The starting design is a 63-residue, three-helix minibinder set against a DinB-like domain-containing protein from Ktedonobacterales.

Target: MVTERQALLQRYSQAYDEVRQALETFPRQAWHFKPAPHEWSIHEIIIHLADAEANGFIRIRKAIAEPGSTVGLYDQEQFAEQLHYPEQSPEDALNLFSLLRLTTYQLLTLLPESSWRNTVKHPENGELSLDDLLQTYTEHTLVHIAQMRNNVQLWEAQRNA

Starting binder: MKKKLSNKQVRKIVRRAYDLIMTKGAEDPSYALDDAMAEAVEEFGLDPEEAEELERRWKNVYN

Computed backbone of the complex, before any changes:
């Protein structure tokens, strides 16, 4: 029997391949399209995936190594606005995401059951267990794949109107 | 900042919208994230103020 956690870990580990497979279906011309002035393009979403993953990388490690510690709020809008996302390399971001996800996945497979109750304190979400963090970062990637697909649909719609 | 939705409620609604994208969006390429979010908002019975709050918070719920 595959446990709920084991199924989630499997989905977590497949995220990079899922992002790459989705991107292969999106025309490169659509990558720069922004649905609205304050919404991200596919290019910016890719950069964001890497930065968000780096934050999750540290939060998961703090839950394991420093249980009960406080994690910082991650202001993704300020990151996107201030860190020059349009000028960053999507390929470098995808490679960074891949390594952050892979090394965190490998770490998670080593853990005894007792570690999974470990928590960190989040300024807005309260106590988050390692199971909560696994759920969060698994869902995060998939939501952004859906967001990117939505961008393509909107880009195609404007071209056909 | 005054919140009406708990963080758990926000995550649950976003997860539902994600599930809709992975099912309906897989079968219908025209079914978009906006459709999924609107459907999730309706399923959870959010009033307009709660829907506006969700709009401000959903992208940050994974931060």
């Amino acid at each position: 029997m595959v446990t709920e956690r084991q199924a989630l870990l499997q989905r977590y580990s497949q995220a990079y391949d899922e992002v790459r497979q989705a991107l292969e279906t999106f025309p490169r011309q659509a990558w720069h399209f922004k649905p609205a002035p304050h919404e991200w393009s596919i290019h910016e979403i890719i950069i964001h995936l890497a930065d968000a993953e780096a934050n999750g990388f540290i939060r998961i490690r703090k839950a394991i190594a420093e249980p009960g510690s406080t994690v910082g709020l991650y202001d993704q809008e300020q990151f996107a606005e201030q860190l020059h996302y349009p000028e960053q390399s999507p390929e470098d971001a995808l490679n960074l995401f891949s390594l952050l996800r892979l090394t965190t996945y490998q770490l998670l497979t080593l853990l005894p059951e007792s570690s999974w109750r470990n928590t960190v304190k989040h300024p807005e979400n309260g106590e988050l267990s390692l199971d909560d963090l696994l759920q969060t970062y698994t869902e995060h990637t998939l939501v952004h794949i859906a967001q990117m697909r939505n961008n393509v649909q909107l880009w195609e719609a404007q071209r056909n109107a | 900042m005054k919140k009406k939705l708990s963080n758990k409620q926000v995550r649950k609604i976003v997860r539902r919208a994600y599930d809709l994208i992975m099912t309906k969006g897989a079968e219908d390429p025209s079914y978009a994230l906006d459709d999924a979010m609107a459907e999730a908002v309706e399923e959870f019975g959010l009033d307009p103020e709660e829907a506006e709050e969700l709009e401000r918070r959903w992208k940050n719920v994974y931060n």

From the binder's first helix, Asn7 hydrogen-bonds to target Asn125, Arg15 forms a salt bridge with target Glu139, and Tyr18 rests on target Val143. The backbones of binder Leu33 and Lys59 bond to target Asn150 and Gln76, respectively. At the binder's tail, Tyr62 lies across target Thr136, Glu139, His140 and Val143, while Asn63 reaches target Arg59 and Tyr74.

All structures and binding effects here are computed, so treat them as plausible guesses rather than measurements. Each mutant is compared with the reference, the best design up to that point.

## Mutant 1

A quick pass on p.Tyr31Trp/p.Asp34Tyr/p.Asn63Phe predicts weaker binding. No reliable pose emerges. Binder positions 31 and 34 had little contact to lose, but Asn63 hydrogen-bonded to the backbone of target Tyr74, which a phenyl ring cannot do.

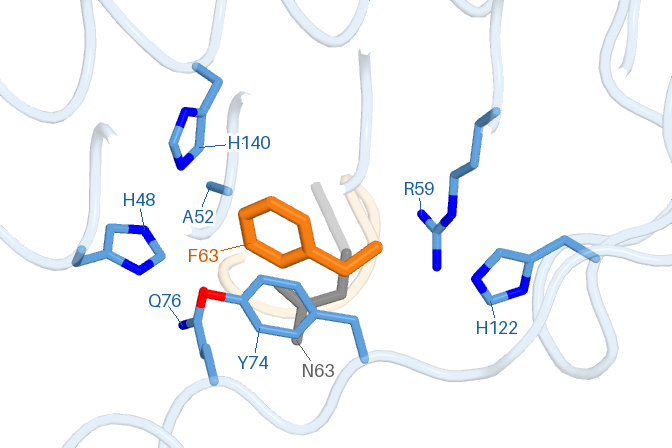
Close-up of p.Asn63Phe with target Arg59, Tyr74 and Gln76, showing the old side chain in gray, the new in orange and the target in blue. The close-ups each come from a single predicted structure, whose polar contacts are dashed; some don't hold up in repeat predictions, and the text doesn't count them.

## Mutant 2

My guess is that p.Tyr18Lys/p.Ala32Lys/p.Asn60Glu weakens predicted binding. The complex becomes uncertain. Binder residues 32 and 60 only grazed the target, so I suspect the charge replacing Tyr18 against hydrophobic target Val143.

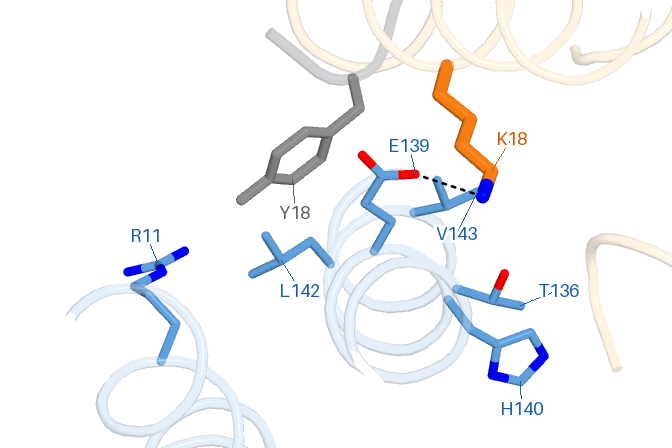
p.Tyr18Lys with target Glu139, Leu142 and Val143.

## Mutant 3

The p.Arg15Glu/p.Tyr62Glu/p.Asn63Met mutant is expected to bind less avidly than the reference. It finds no settled placement. Two binder residues that touched target Glu139 become acids, inviting repulsion, while Tyr62's broad ring and Asn63's polar amide disappear.

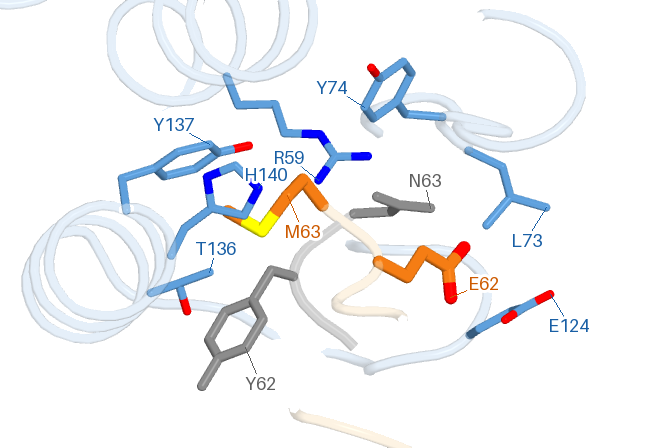
p.Asn63Met and p.Tyr62Glu with target Tyr74, Thr136 and His140.

## Mutant 4

In the model, p.Asn7Lys/p.Arg11Ser/p.Leu33Gln renders the binder less potent at binding. The pose is unresolved. Binder Asn7's hydrogen bond to target Asn125 may be a casualty; Arg11 had little contact, and Leu33 bonded through its backbone.

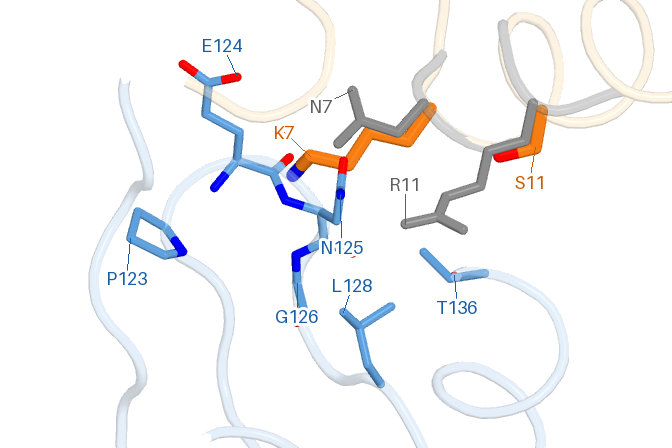
p.Asn7Lys and p.Arg11Ser laid onto the earlier pose, with target Asn125 and Thr136.

## Mutant 5

Seemingly, the p.Lys2Leu/p.Tyr18Phe variant's computed affinity is higher than the reference's. Without the hydroxyl, the binder's ring at 18 spreads from target Val143 onto Leu142 and Glu139, plausibly a better match for this greasy patch. Binder Leu2 stays off the interface, though its effect is not separated out. This becomes the reference.

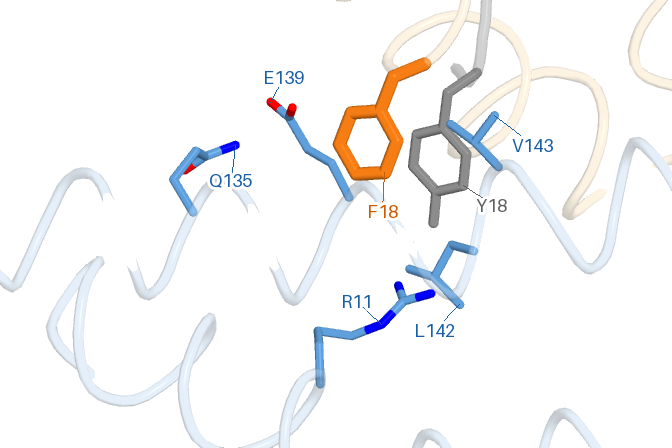
p.Tyr18Phe with target Glu139, Leu142 and Val143.

## Mutant 6

A first look at p.Arg11Gly/p.Asp34Thr/p.Lys59Glu suggests lower predicted affinity. No dependable pose remains. In the reference, binder Lys59 pairs with target Glu77 and Asp34 bonds to target Asn150. Reversing that lysine's charge could repel, and glycine could loosen the binder's first helix.

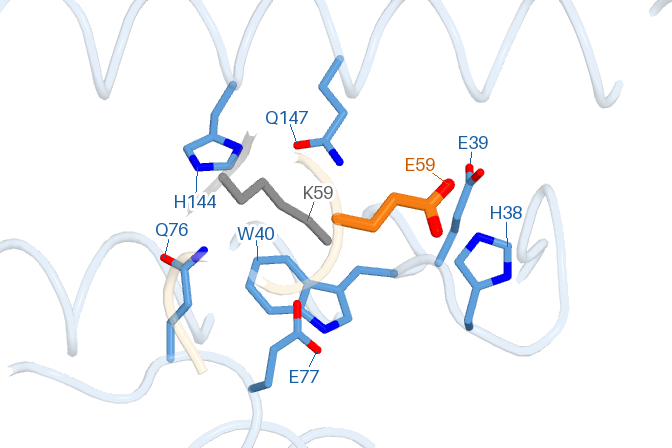
p.Lys59Glu laid onto the earlier pose, with target Trp40, Gln76 and Glu77.

## Mutant 7

My reading is that p.Arg11Lys/p.Met22Ala/p.Lys59Tyr/p.Asn60Lys strengthens predicted binding. The binder shifts, and Tyr59 trades the lysine's salt bridge for packing on target Val143, His144 and Gln147, so a positive charge is evidently dispensable there. Binder Lys60 brushes target Gln76 and Glu77, and Lys11 stays peripheral. The set wins although binder Ala22 gives up methionine's contacts with target Arg11 and Leu142. All four carry forward.

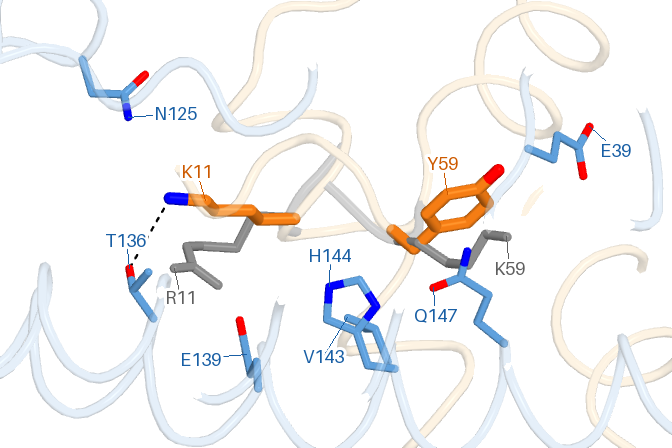
p.Lys59Tyr and p.Arg11Lys, the old binder laid onto the new pose, with target Asn125, Val143, His144 and Gln147.

## Mutant 8

The p.Ala22Trp/p.Glu53His/p.Asn63Asp mutant should, by prediction, bind more avidly than the reference. The pose moves again. Binder Trp22 reaches target Arg11 and Leu142, its broad indole filling space that alanine left empty. Binder Asp63 leaves target Tyr74 to hydrogen-bond with target His48, His140 and His144, while binder His53 makes no lasting contact. Either new anchor could help, and this is now the reference.

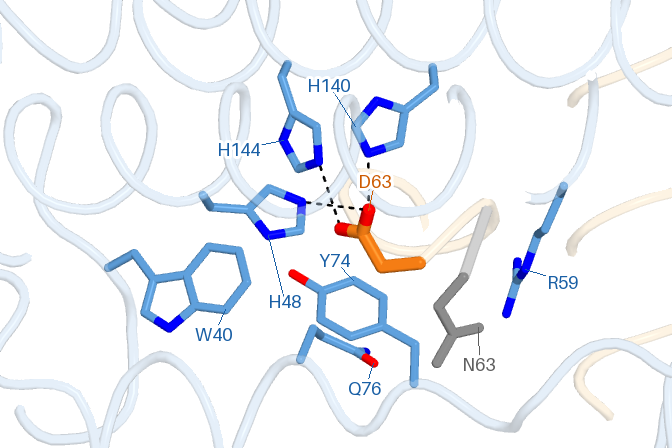
p.Asn63Asp with target His48, His140 and His144.

## Mutant 9

p.Asp19Glu/p.Tyr31Lys renders the binder far less potent in predicted binding. The model cannot place it confidently. Binder Tyr31 lay against target Arg149, where lysine would bring like charges together; Asp19 had no stable partner.

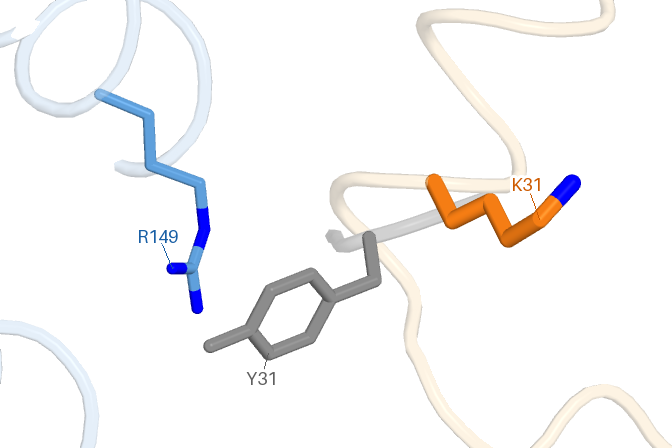
p.Tyr31Lys with target Arg149.

## Mutant 10

Seemingly, the p.Val14Ile/p.Glu39Asn/p.Glu42Lys variant has much lower computed affinity. Binder Ile14 gains contact with target Val143, and the other two sites stay clear. But the pose shifts, and binder Pro29 and Ser30 lose their hold on target Leu142, Ile145 and Arg149. The extra bulk may displace them.

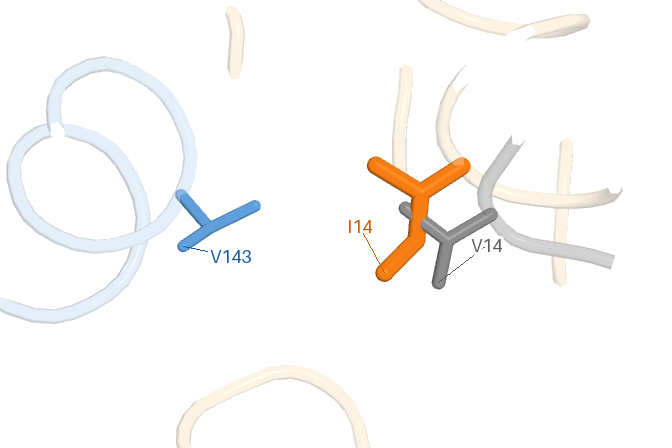
p.Val14Ile with target Val143.

## Mutant 11

A quick pass on p.Pro29Phe/p.Ser30Glu predicts much weaker binding. Binder Phe29 sits on target Val143 and Ala146 instead of Leu142, while Glu30 loses serine's contacts with target Ile145 and Arg149. Binder Tyr31 and Leu33 also lose packing, suggesting that larger residues unseat the start of this helix.

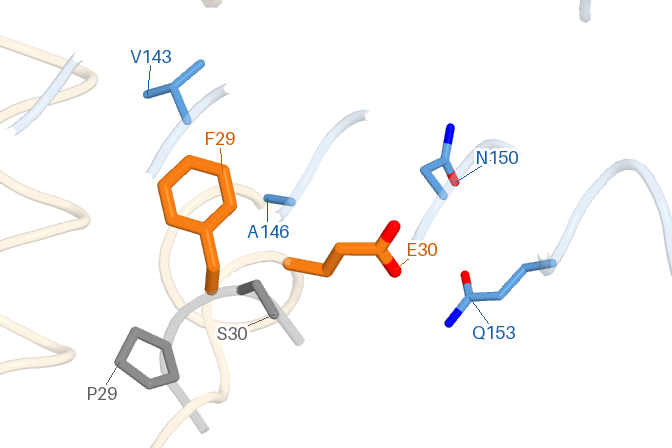
p.Ser30Glu and p.Pro29Phe, the old binder laid onto the new pose, with target Val143, Ala146 and Asn150.

## Mutant 12

My guess is that p.Ser30Trp/p.Leu33Phe/p.Arg56Leu/p.Lys60Ser greatly weakens predicted binding. No credible pose survives. Binder Arg56 and Lys60 formed salt bridges with target Glu39 and Glu77, respectively, which neutral replacements cannot make. The new rings may also crowd target Ile145 and Val143.

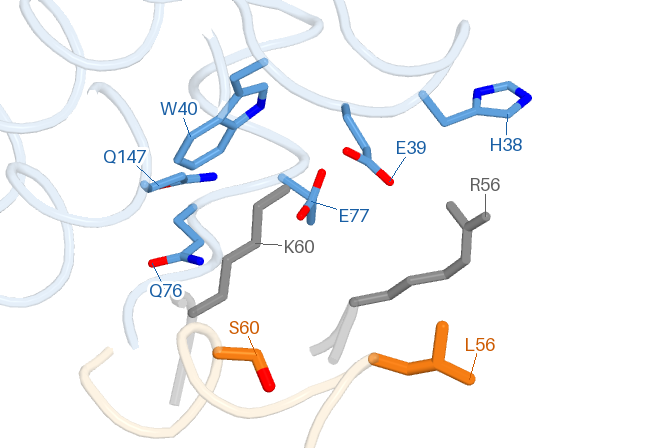
p.Arg56Leu and p.Lys60Ser with target Glu39, Trp40 and Glu77.

## Mutant 13

The p.Ser30Thr/p.Asp35Ile/p.Trp58Met mutant is expected to bind far more avidly than the reference. Binder Thr30 packs on target Arg149 without serine's backbone bond, Ile35 is off the interface, and Met58 gives up tryptophan's contact with target Val143. The gain may be indirect: binder Asp28 now pairs with target Arg149, Glu27's backbone bonds to target Arg11, and Trp22 reaches target Thr138. All three mutations are kept.

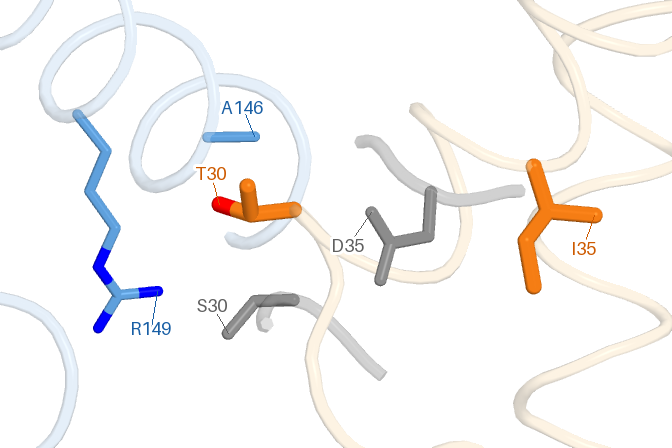
p.Ser30Thr and p.Asp35Ile, the old binder laid onto the new pose, with target Ala146 and Arg149.

## Mutant 14

p.Asp19Glu/p.Thr23Ala leaves the binder much less potent in modelled binding. Neither site touches the target, yet binder Phe18 loses target Val143 and Trp22 loses target Leu8 and Arg11. Glu19 has now appeared in two large losses, though never alone.

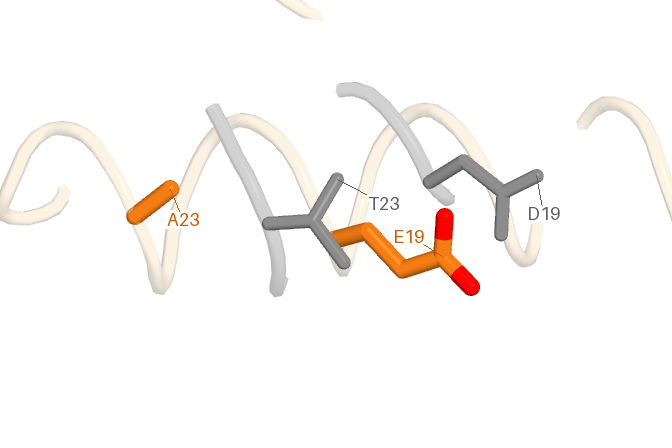
p.Thr23Ala and p.Asp19Glu, with no target residue close enough to draw.

## Mutant 15

Apparently, the p.Thr30Val/p.Arg56His variant's predicted affinity is lower. Binder Val30 keeps target Arg149 and adds Ala146, and His56 still touches target Glu39. The cost may lie with binder Lys60, which loses its backbone bond to target Gln76 and its packing on Glu77.

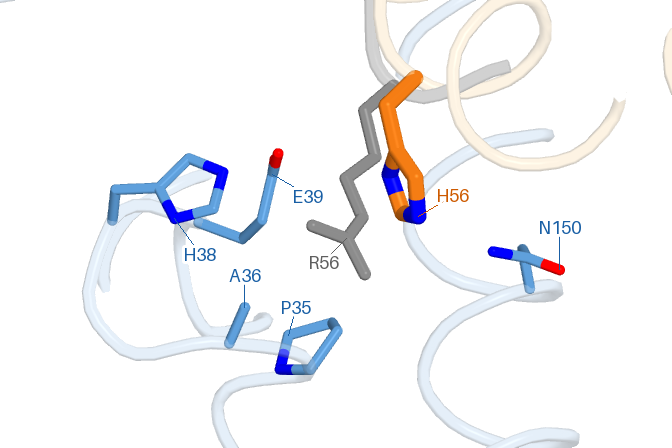
p.Arg56His with target His38 and Glu39.

## Mutant 16

A first look at p.Lys12Glu/p.Ile13Leu/p.Ala26Asn points to weaker predicted binding. None of these sites contacts the target before or after. Distant binder Lys60 loses contacts with target Trp40, Gln76 and Glu77, for reasons the structure leaves unclear.

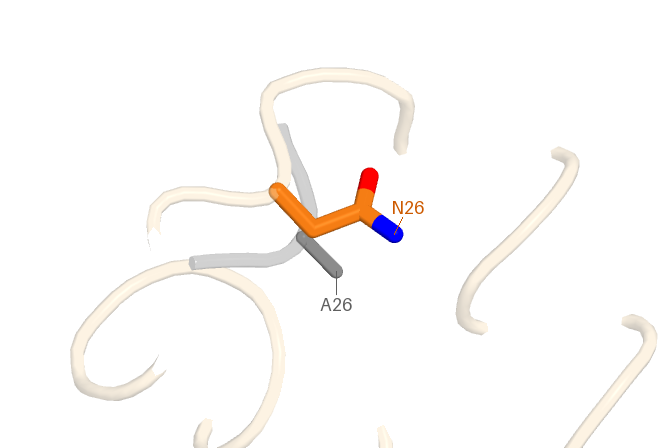
p.Ala26Asn, with no target residue close enough to draw.

## Mutant 17

My reading is that p.Asp28Ala/p.Glu55Asp/p.Arg56Lys/p.Asp63Glu sharply weakens predicted binding. In a shifted pose, binder Ala28 forfeits the salt bridge to target Arg149, the shorter Asp55 misses target Asn150, and Lys56 leaves target Glu39. Binder Glu63 finds new hydrogen bonds but approaches the like charge of target Asp75. Side-chain reach seems to matter even when charge is conserved.

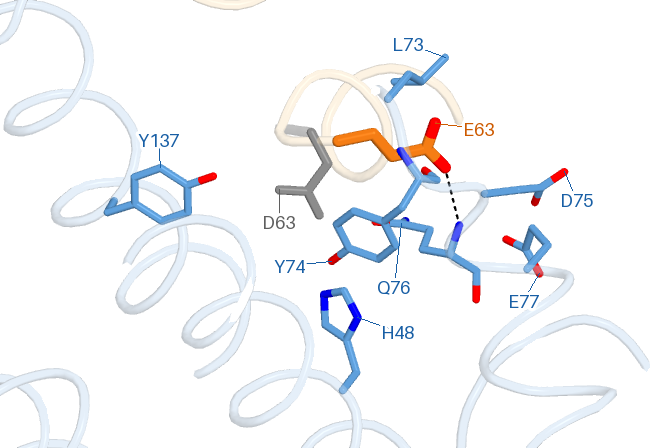
p.Asp63Glu with target Tyr74, Asp75 and Gln76.

## Mutant 18

The p.Met37Arg/p.Leu54Phe mutant is predicted to bind less avidly than the reference. Neither site meets the target, so altered packing within the binder is a possible cause. Binder Arg15 gains contacts, but Trp22 loses target Thr138 and its hydrogen bond to Glu139, and binder Glu27 releases target Arg11.

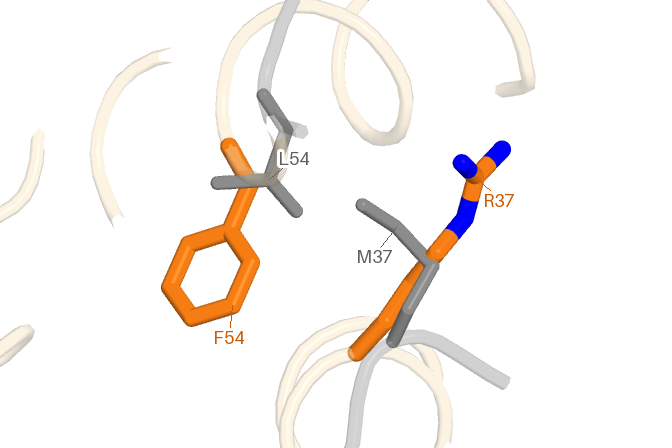
p.Met37Arg and p.Leu54Phe, with no target residue close enough to draw.

## What the target wants

The best design is mutant 13, with a confidently modelled interface and far better predicted binding than the start.

Final binder: MLKKLSNKQVKKIVRRAFDLIWTKGAEDPTYALDIAMAEAVEEFGLDPEEAEHLERRMYKVYD

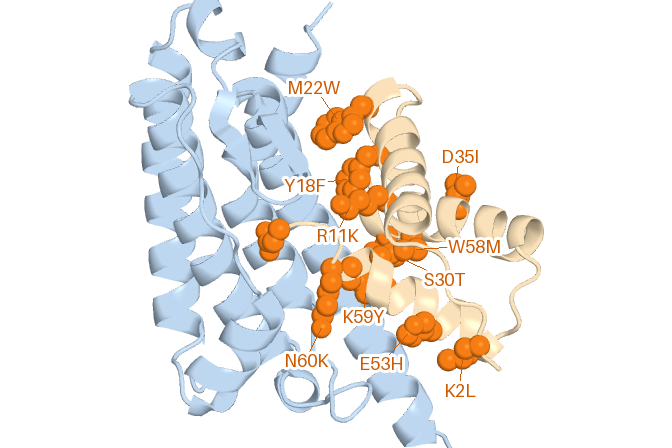
The final complex, target pale blue and binder pale orange, with side chains that differ from the start as orange spheres.

The predictions favor a nonpolar, largely aromatic center. Binder Phe18, Trp22, Pro29, Leu33 and Tyr62 together cover target Leu142 and Val143, while binder Tyr59 lies on target Ala146, Gln147 and Asn150.

Around that center they favor complementary charges: binder Arg15 against target Glu139, Asp28 against target Arg149, and Lys60 against target Glu77. Long polar side chains suit binder positions 55 and 56, with glutamate reaching target Asn150 and arginine target Glu39. Binder position 30 does best with a small polar residue, and Asp63 ends up resting on target Tyr74.

They disfavor charge in place of the binder's rings at 18 and 62, bulk at 29 and 30, and like charges facing target Glu77, Glu139 or Arg149. Binder positions outside the interface also deserve care, since changing them can loosen the contacts of Trp22 or Lys60. Every mutant combines several mutations, so these preferences remain inferences.